Shaping a minibinder against protocadherin gamma-A8-like

The starting design is a 79-residue minibinder that lays its first strand alongside a strand of its target, protocadherin gamma-A8-like from Percomorphaceae fish, possibly a single domain of that protein.

Target sequence: MVAEMVPRSADVGYLVTKVVAVDVDSGQNAWLSYKLQKATDRALFEVGLQNGEIRTIRQVTDKDAVKQRLTVVVEDNGQPSRSATVIVNVAVADSFPEVLSEFSDFPHE

Starting binder: SDDEDDDDRWIRLYIVFRFGGRVILIVVEIKVNEVNVDEVIEEVAEALKNFEGISEETIEKFLRAFREILERMFKEARQ

Co-folded model of the target and the binder:
Amino acid sequence: MVAEMVPRSADVGYLVTKVVAVDVDSGQNAWLSYKLQKATDRALFEVGLQNGEIRTIRQVTDKDAVKQRLTVVVEDNGQPSRSATVIVNVAVADSFPEVLSEFSDFPHE
Amino acid sequence: SDDEDDDDRWIRLYIVFRFGGRVILIVVEIKVNEVNVDEVIEEVAEALKNFEGISEETIEKFLRAFREILERMFKEARQ
């Protein structure tokens, strides 16, 4: 059960986690880009285009769903461009026991 | 808060390796303010040994590229 935790008290810009892509077939790791392809709440998170850092972009409130699922796409600059996706599960919670109860069926993929 | 500096935040680093048409996901935990590049590289190298069909040459290429990325990340964390 792997979920990233964001406390509701976190400041805007809170670093949730980081995605790092390495592609040895092309030898062009410095040219990879990261984008948020899908999100439960697209207005809550962003992914750094070049650094893969997932951060909050607004204050979390008690109205936000505890369960947030992010799909990050990593693309190279090849021709044709190749991509891969990573699913990051995020729990927005005031406490750890709340997180566990919301993600009891959340498998580690 | 200044108190968080003593404990250092732990985050998960989602590492996506692509080679030969395969995509492998490795997840490691790191302390953002105390990234030990050699320790992380060793942990990822050990994890890669659990996958069949990855040549030592391919592993070496991954680790070299990954080390470079980690060193950049460490510099950003210190800013």

All structures and outcomes here are computed predictions, and none has been checked by experiment.

Binder Y14, V16 and R18 make backbone hydrogen bonds along the target stretch from K18 to V24. Near one end of this pairing, binder R12 forms a salt bridge with target E4; at the other, binder R18 pairs with target D23 and D76. The binder's second helix covers target K18, V20, V22 and V24. Each variant below makes one swap in the binder and is compared with the parent sequence, meaning the best design so far.

Variant 1. Binder E68, in the second helix, has no lasting contact with the target. What does reversing its charge with E68->R do?

Result: The swap is predicted to be harmless, with no gain, and the parent sequence stays. The arginine finds no partner either, which probably explains why the charge matters so little.

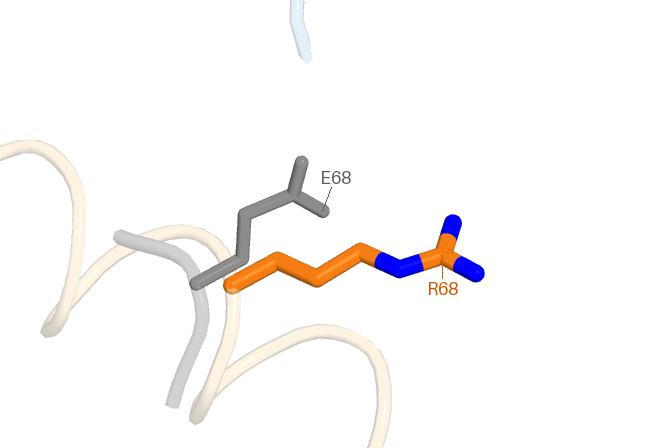
E68->R, with no target residue near enough to draw; close-ups show the old side chain in gray, the new one in orange and target residues in blue. Dashes in these pictures mark polar contacts in a single prediction; the discussion ignores those that don't recur across predictions.

Variant 2. Binder F19, at the end of the first strand, only grazes target V24 and D25. How does F19->I fare?

Result: The prediction is about level, so F19 is retained. Isoleucine makes no steady contact. Binder R18 loosens from target D23 and V24 but gains a hydrogen bond to the backbone of target S83, perhaps an even trade.

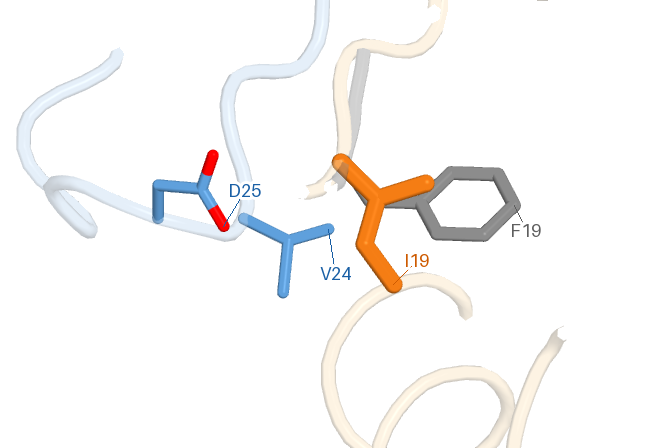
F19->I beside target V24 and D25.

Variant 3. Binder F66 reaches from the second helix to target V20 and V22. What follows from F66->V?

Result: This variant comes out behind in the prediction and is dropped. Valine only brushes target V22. It is still hydrophobic, but appears too short to span the gap from the helix to the target strand.

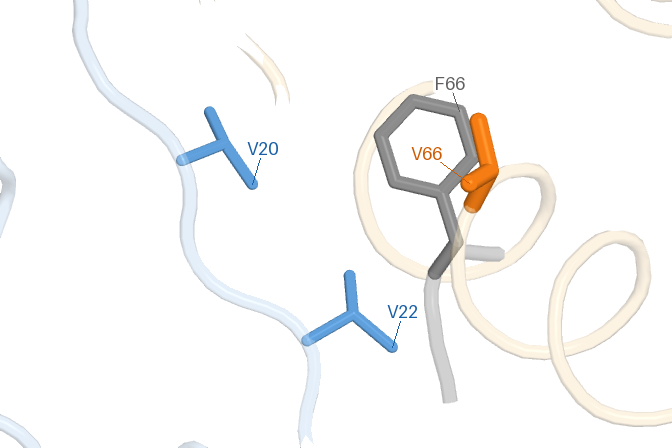
F66->V with target V20 and V22.

Variant 4. Binder R9, in the loop before the first strand, lies against target Y14 and hydrogen-bonds to it and to the backbone of target L15. What happens with R9->F?

Result: The swap is predicted to diminish binding sharply and is discarded. Phenylalanine holds no steady contact, although binder L25 now meets target V86. The ring cannot donate hydrogen bonds, so this end of the interface probably loses an anchor.

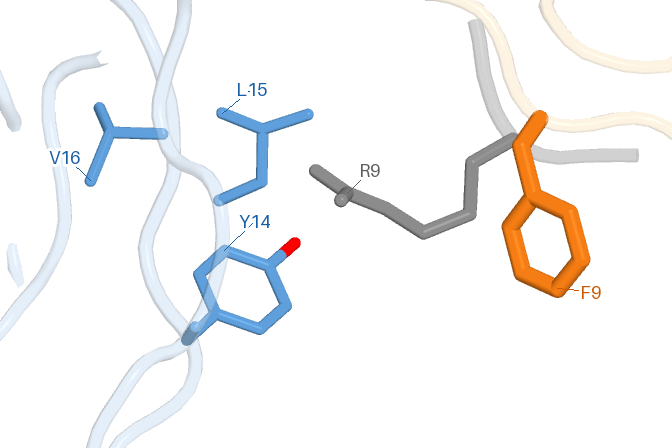
R9->F near target Y14, L15 and V16.

Variant 5. Binder F17, in the first strand, rests on target V22. What is the effect of adding a hydroxyl with F17->Y?

Result: It is predicted to be harmful, and the parent sequence stands. Tyrosine contacts target V24 instead. Binder V16 gains target V86, while binder R18 stops leaning on target D23. The site may be closely fitted to phenylalanine's shape and nonpolar character.

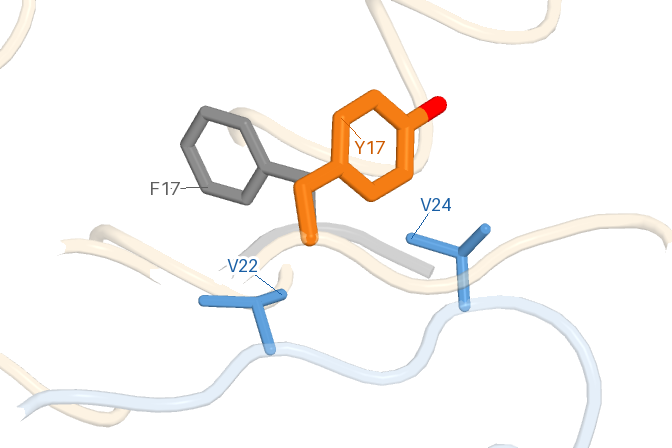
F17->Y with target V22 and V24.

Variant 6. Binder V23, in the second strand, sits against target A84. How does V23->K compare?

Result: Predicted binding is essentially unchanged, and the swap is not kept. Lysine just skims target A84 and T85. The valine's contact seems peripheral, and a flexible lysine can probably turn its charge toward water.

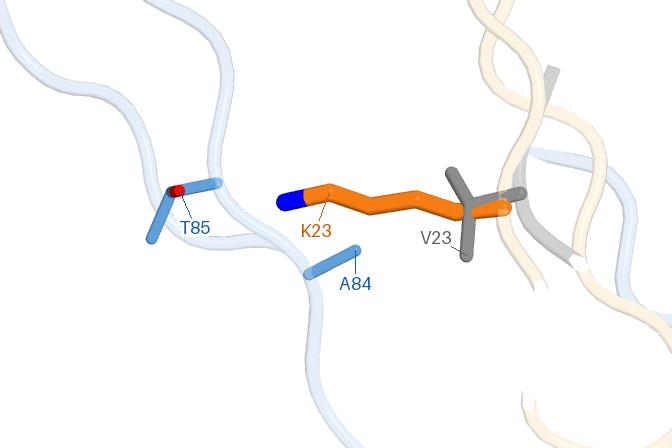
V23->K next to target A84 and T85.

Variant 7. Binder L13, in the first strand, nestles against target K18 and V20. What does the polar swap L13->Q bring?

Result: The variant falls far behind in the prediction and is set aside. Glutamine keeps target V20 but loses K18, and a new contact between binder L25 and target V86 does not compensate. Leucine likely suits the nonpolar surface formed by the valine and the lysine's carbon chain.

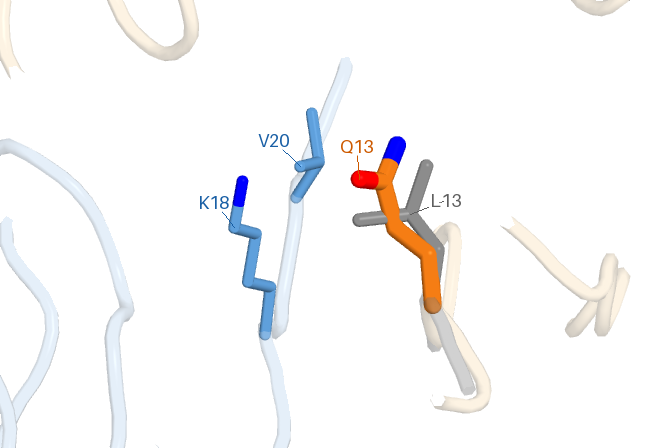
L13->Q with target K18 and V20.

Variant 8. Binder M73, late in the second helix, touches target K18. What comes of M73->R?

Result: The swap is predicted to boost binding, and this variant becomes the parent sequence. Arginine lies against target N51 and hydrogen-bonds to the backbone of target Q50 and N51. Binder F74 takes over the K18 contact, while binder F62 leaves target V24. The gain plausibly comes from a long donor side chain reaching a loop that methionine did not use.

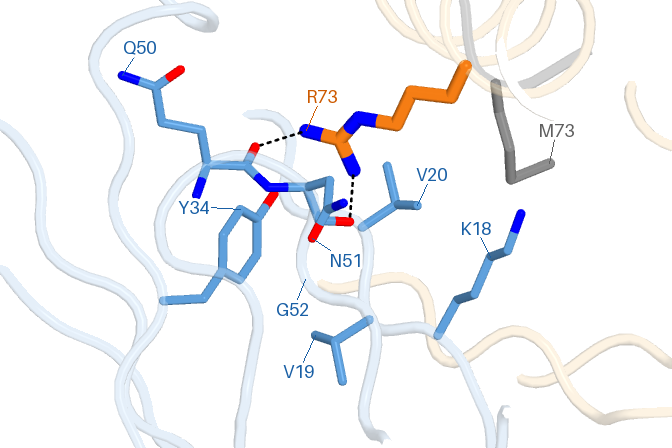
M73->R among target K18, Y34, Q50 and N51.

Variant 9. Binder Y14 hydrogen-bonds to target E4, and its ring sits among target E4, T17, V19, V86 and V88. How does Y14->H perform in the new parent sequence?

Result: The prediction puts it behind, so tyrosine stays. Histidine preserves the E4 hydrogen bond, the strand pairing and contact with target T17 and V19, but no longer reaches V86 or V88. Filling this hydrophobic hollow seems to matter beyond the hydrogen bond alone.

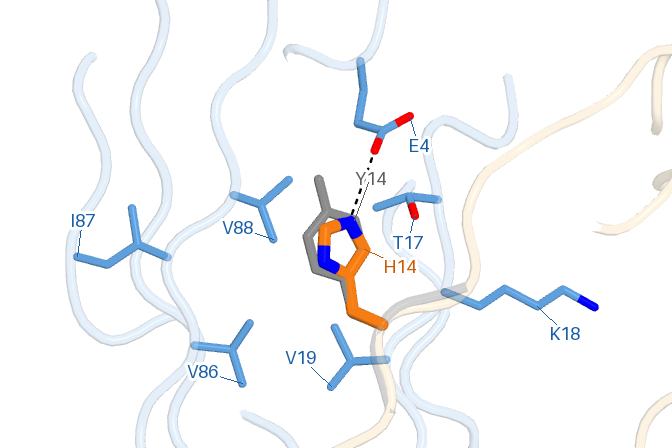
Y14->H with target E4, T17, V19, V86 and V88.

Variant 10. Binder G20, in the turn after the first strand, hydrogen-bonds through its backbone to target D25. What does G20->T change?

Result: The swap is predicted to be harmless but no improvement, and is not adopted. Threonine makes the same bond, and binder F62 regains target V24. A backbone contact can survive a new side chain if there is room, as there appears to be here.

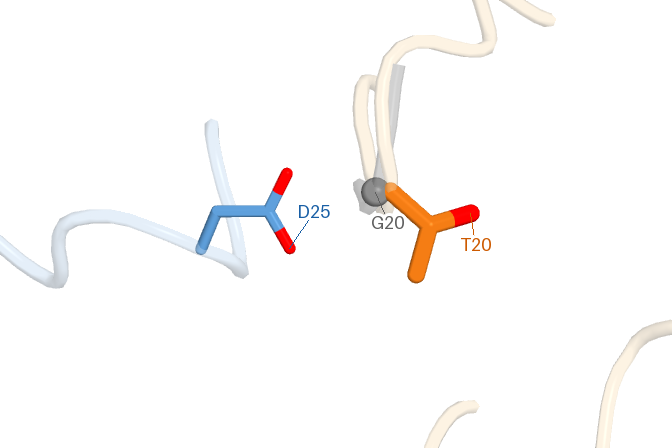
G20->T beside target D25.

Variant 11. Binder I15, in the first strand, makes only glancing contact with target V20. What happens when I15->F enlarges it?

Result: Predicted binding is greatly diminished, and I15 remains. Phenylalanine does settle on target V20, but binder L13, F66 and I69 all lose their hold on that residue. The ring probably crowds out its neighbours, so one closer contact costs a whole cluster.

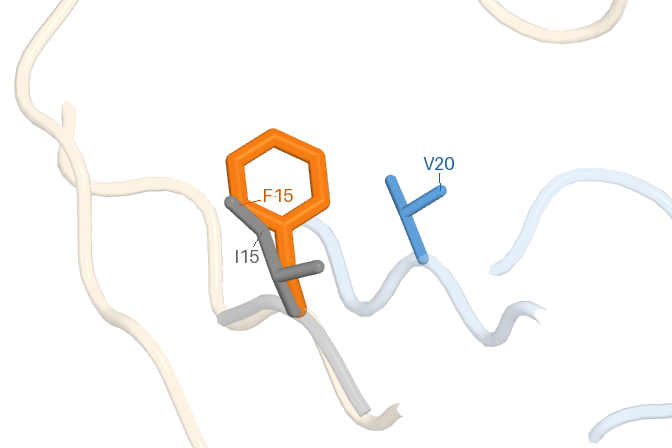
I15->F with target V20.

Variant 12. Binder F62, in the second helix, now leans on target V22. Where does F62->M lead?

Result: This variant comes out ahead in the prediction and becomes the parent sequence, carrying R73 with it. Methionine covers target V24, which binder F17 and K61 leave. Binder F17 and I69 engage target V22, binder F66 loses target V20, and binder G21 adds a backbone hydrogen bond to target D25. A flexible hydrophobic chain may let the surrounding residues settle more comfortably.

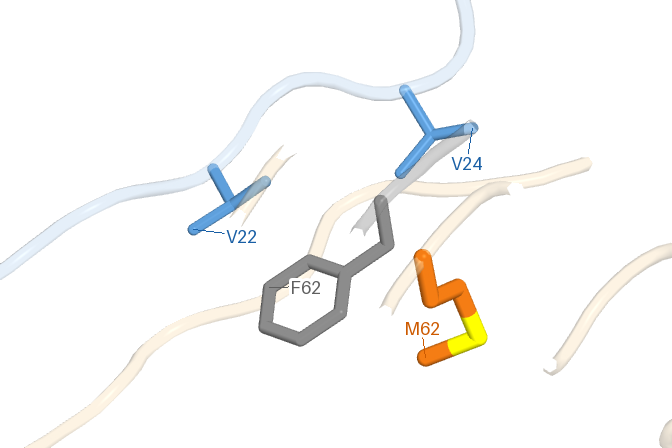
F62->M with target V22 and V24.

Variant 13. Binder D2, in the loop at the start of the chain, has no persistent target contact. Does removing its charge with D2->N matter?

Result: The prediction hardly moves, and the parent sequence is unchanged. Asparagine also stays clear of the target. Binder R73 picks up contact with target N51, which so distant a swap does not readily explain.

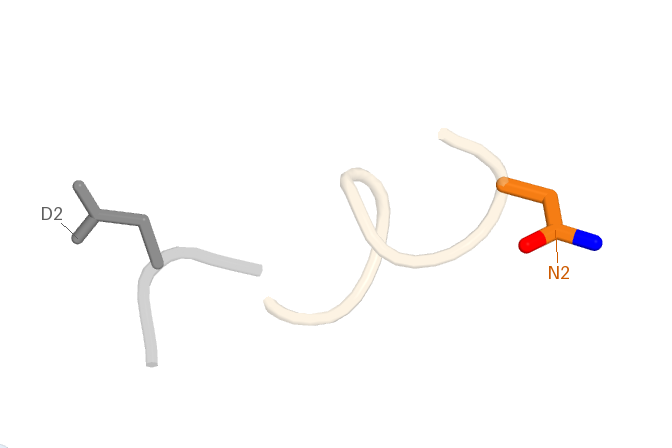
D2->N, with the old binder laid onto the new pose and no target residue near enough to draw.

Variant 14. Binder V16 pairs through its backbone with target V20 and V22, and its side chain meets target A21. How does V16->L do?

Result: It is predicted to be neutral, so valine is kept. Leucine preserves those contacts and reaches target V86, as does binder L25, while binder R73 engages target N51. The extra contacts bring no clear benefit, suggesting that backbone pairing is this position's main job.

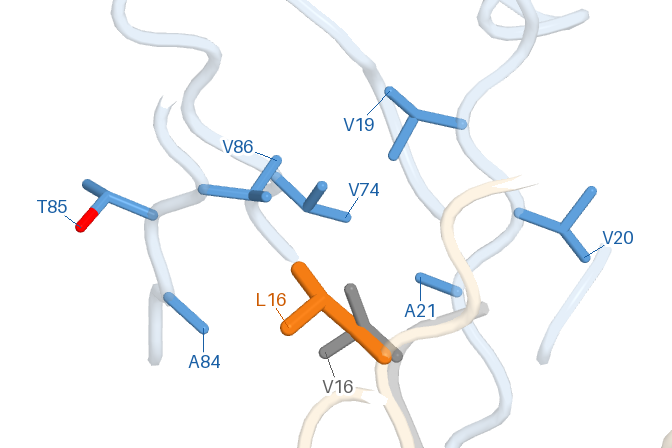
V16->L among target V20, A21, V22 and V86.

Variant 15. Binder I69, in the second helix, lies against target V22 and N29. What is the outcome of I69->T?

Result: The two designs finish about even in the prediction, and I69 stays. Threonine only skirts target V20, A21, V22 and N29, and binder F74 loses target K18. Binder R72, however, gains a hydrogen bond to the backbone of target N29 and touches target A30, which may offset the losses.

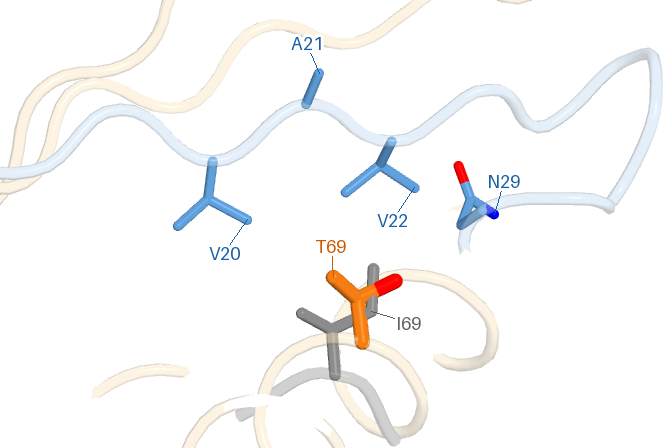
I69->T near target V20, A21, V22 and N29.

Variant 16. Binder F17 rests on target V22 in the current parent sequence. What about the aliphatic swap F17->I?

Result: The swap is predicted to be harmful and is rejected. Isoleucine still touches target V22, binder F66 regains target V20 and binder R73 meets target N51, so the contacts do not explain the decline. With tyrosine also behind, phenylalanine's particular shape may be what fits.

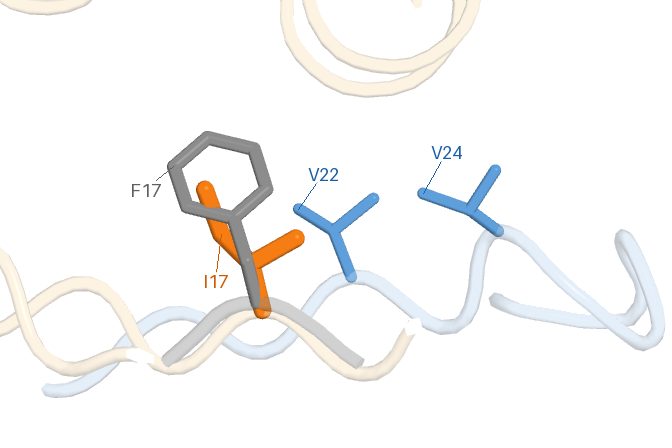
F17->I with target V22 and V24.

Variant 17. Binder L13 still sits against target K18 and V20, within the paired strand. What does L13->P do?

Result: The variant lands far behind in the prediction and is abandoned. No reliable bound arrangement emerges, so its contacts cannot be described. Like glutamine, proline gives up leucine's hydrophobic reach, and with its constrained backbone and missing amide hydrogen it probably disrupts the strand too.

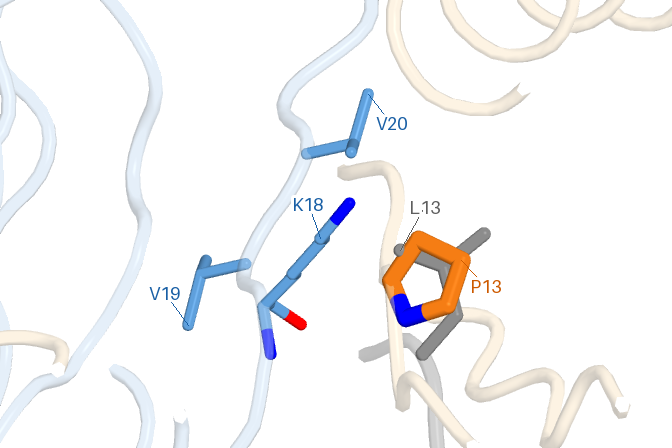
L13->P laid onto the earlier design's pose, with target K18, V19 and V20.

Variant 18. Binder R12 lies along target V2 and E4, forms a salt bridge with E4 and hydrogen-bonds through its backbone to target T17. What follows from R12->E?

Result: Binding is predicted to diminish, so arginine stays. Glutamate makes backbone-mediated hydrogen bonds with target E4, T17 and K18, but brings its negative charge close to E4. Binder Y14 loses its contacts with E4, and binder G21 its bond to target D25. Trading attraction for repulsion is the likely cause.

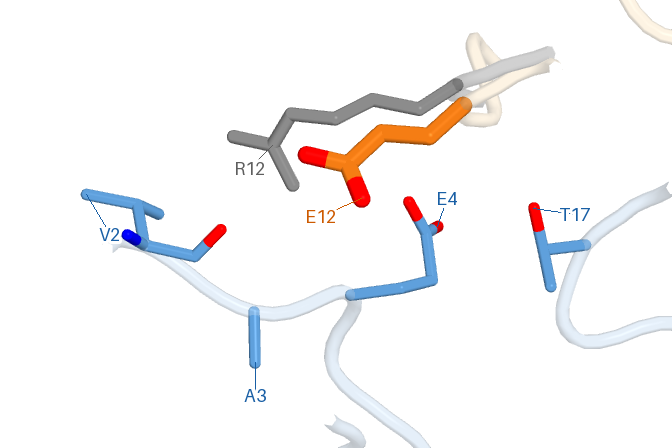
R12->E with target V2, A3, E4 and T17.

Variant 19. Binder I11, early in the first strand, contacts target L15 and K18. How does I11->V compare?

Result: The swap is predicted to be harmless, without an advantage, and is not carried forward. Valine only grazes target V16, while binder R12 gains a backbone hydrogen bond with target K18. That added pairing may balance the lost side-chain contact.

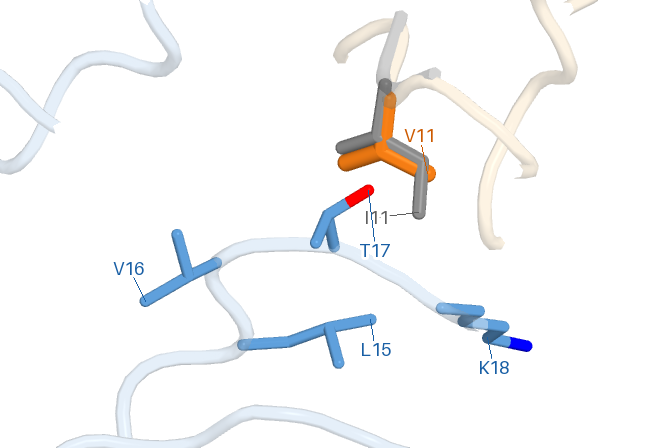
I11->V near target L15, V16, T17 and K18.

The best design overall carries F62->M + M73->R. It comes out ahead of the start in the prediction, and its interface is modelled with confidence. In this final model, binder R73 hydrogen-bonds to target Y34 and to the backbone of target Q50.

Final binder: SDDEDDDDRWIRLYIVFRFGGRVILIVVEIKVNEVNVDEVIEEVAEALKNFEGISEETIEKMLRAFREILERRFKEARQ

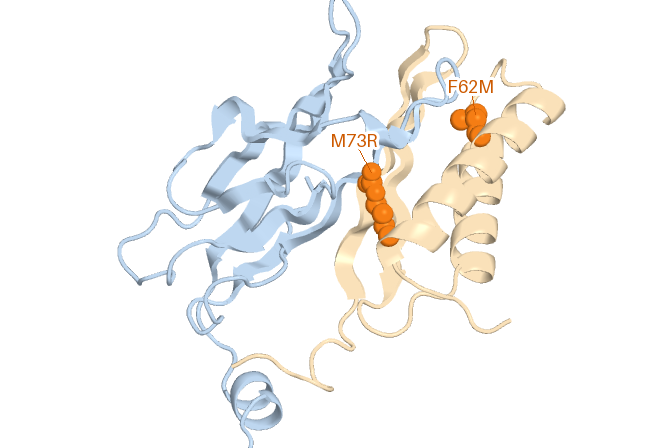
The whole final complex, with the target in pale blue, the binder in pale orange and the side chains that differ from the start as orange spheres.

For this target, the predictions favor a binder strand paired along target K18 to V24, with a helix covering the exposed valines. On that strand, they favor leucine at binder position 13 against target K18 and V20, tyrosine at 14 to reach target E4, V86 and V88, and phenylalanine at 17 over target V22. On the helix, they favor a large hydrophobic residue at 66 and flexible methionine at 62. Around the edges, arginine is preferred at binder positions 9, 12 and 73, serving target Y14 and L15, target E4, and the target Q50 loop respectively.

The predictions argue against negative charge beside target E4, glutamine or proline at binder position 13, a bulky ring at 15, loss of hydrogen-bond donors at 9, and smaller side chains at 14, 17 or 66. Binder positions 2, 11, 16, 19, 20, 23, 68 and 69 each tolerate the one swap tried, with no predicted gain.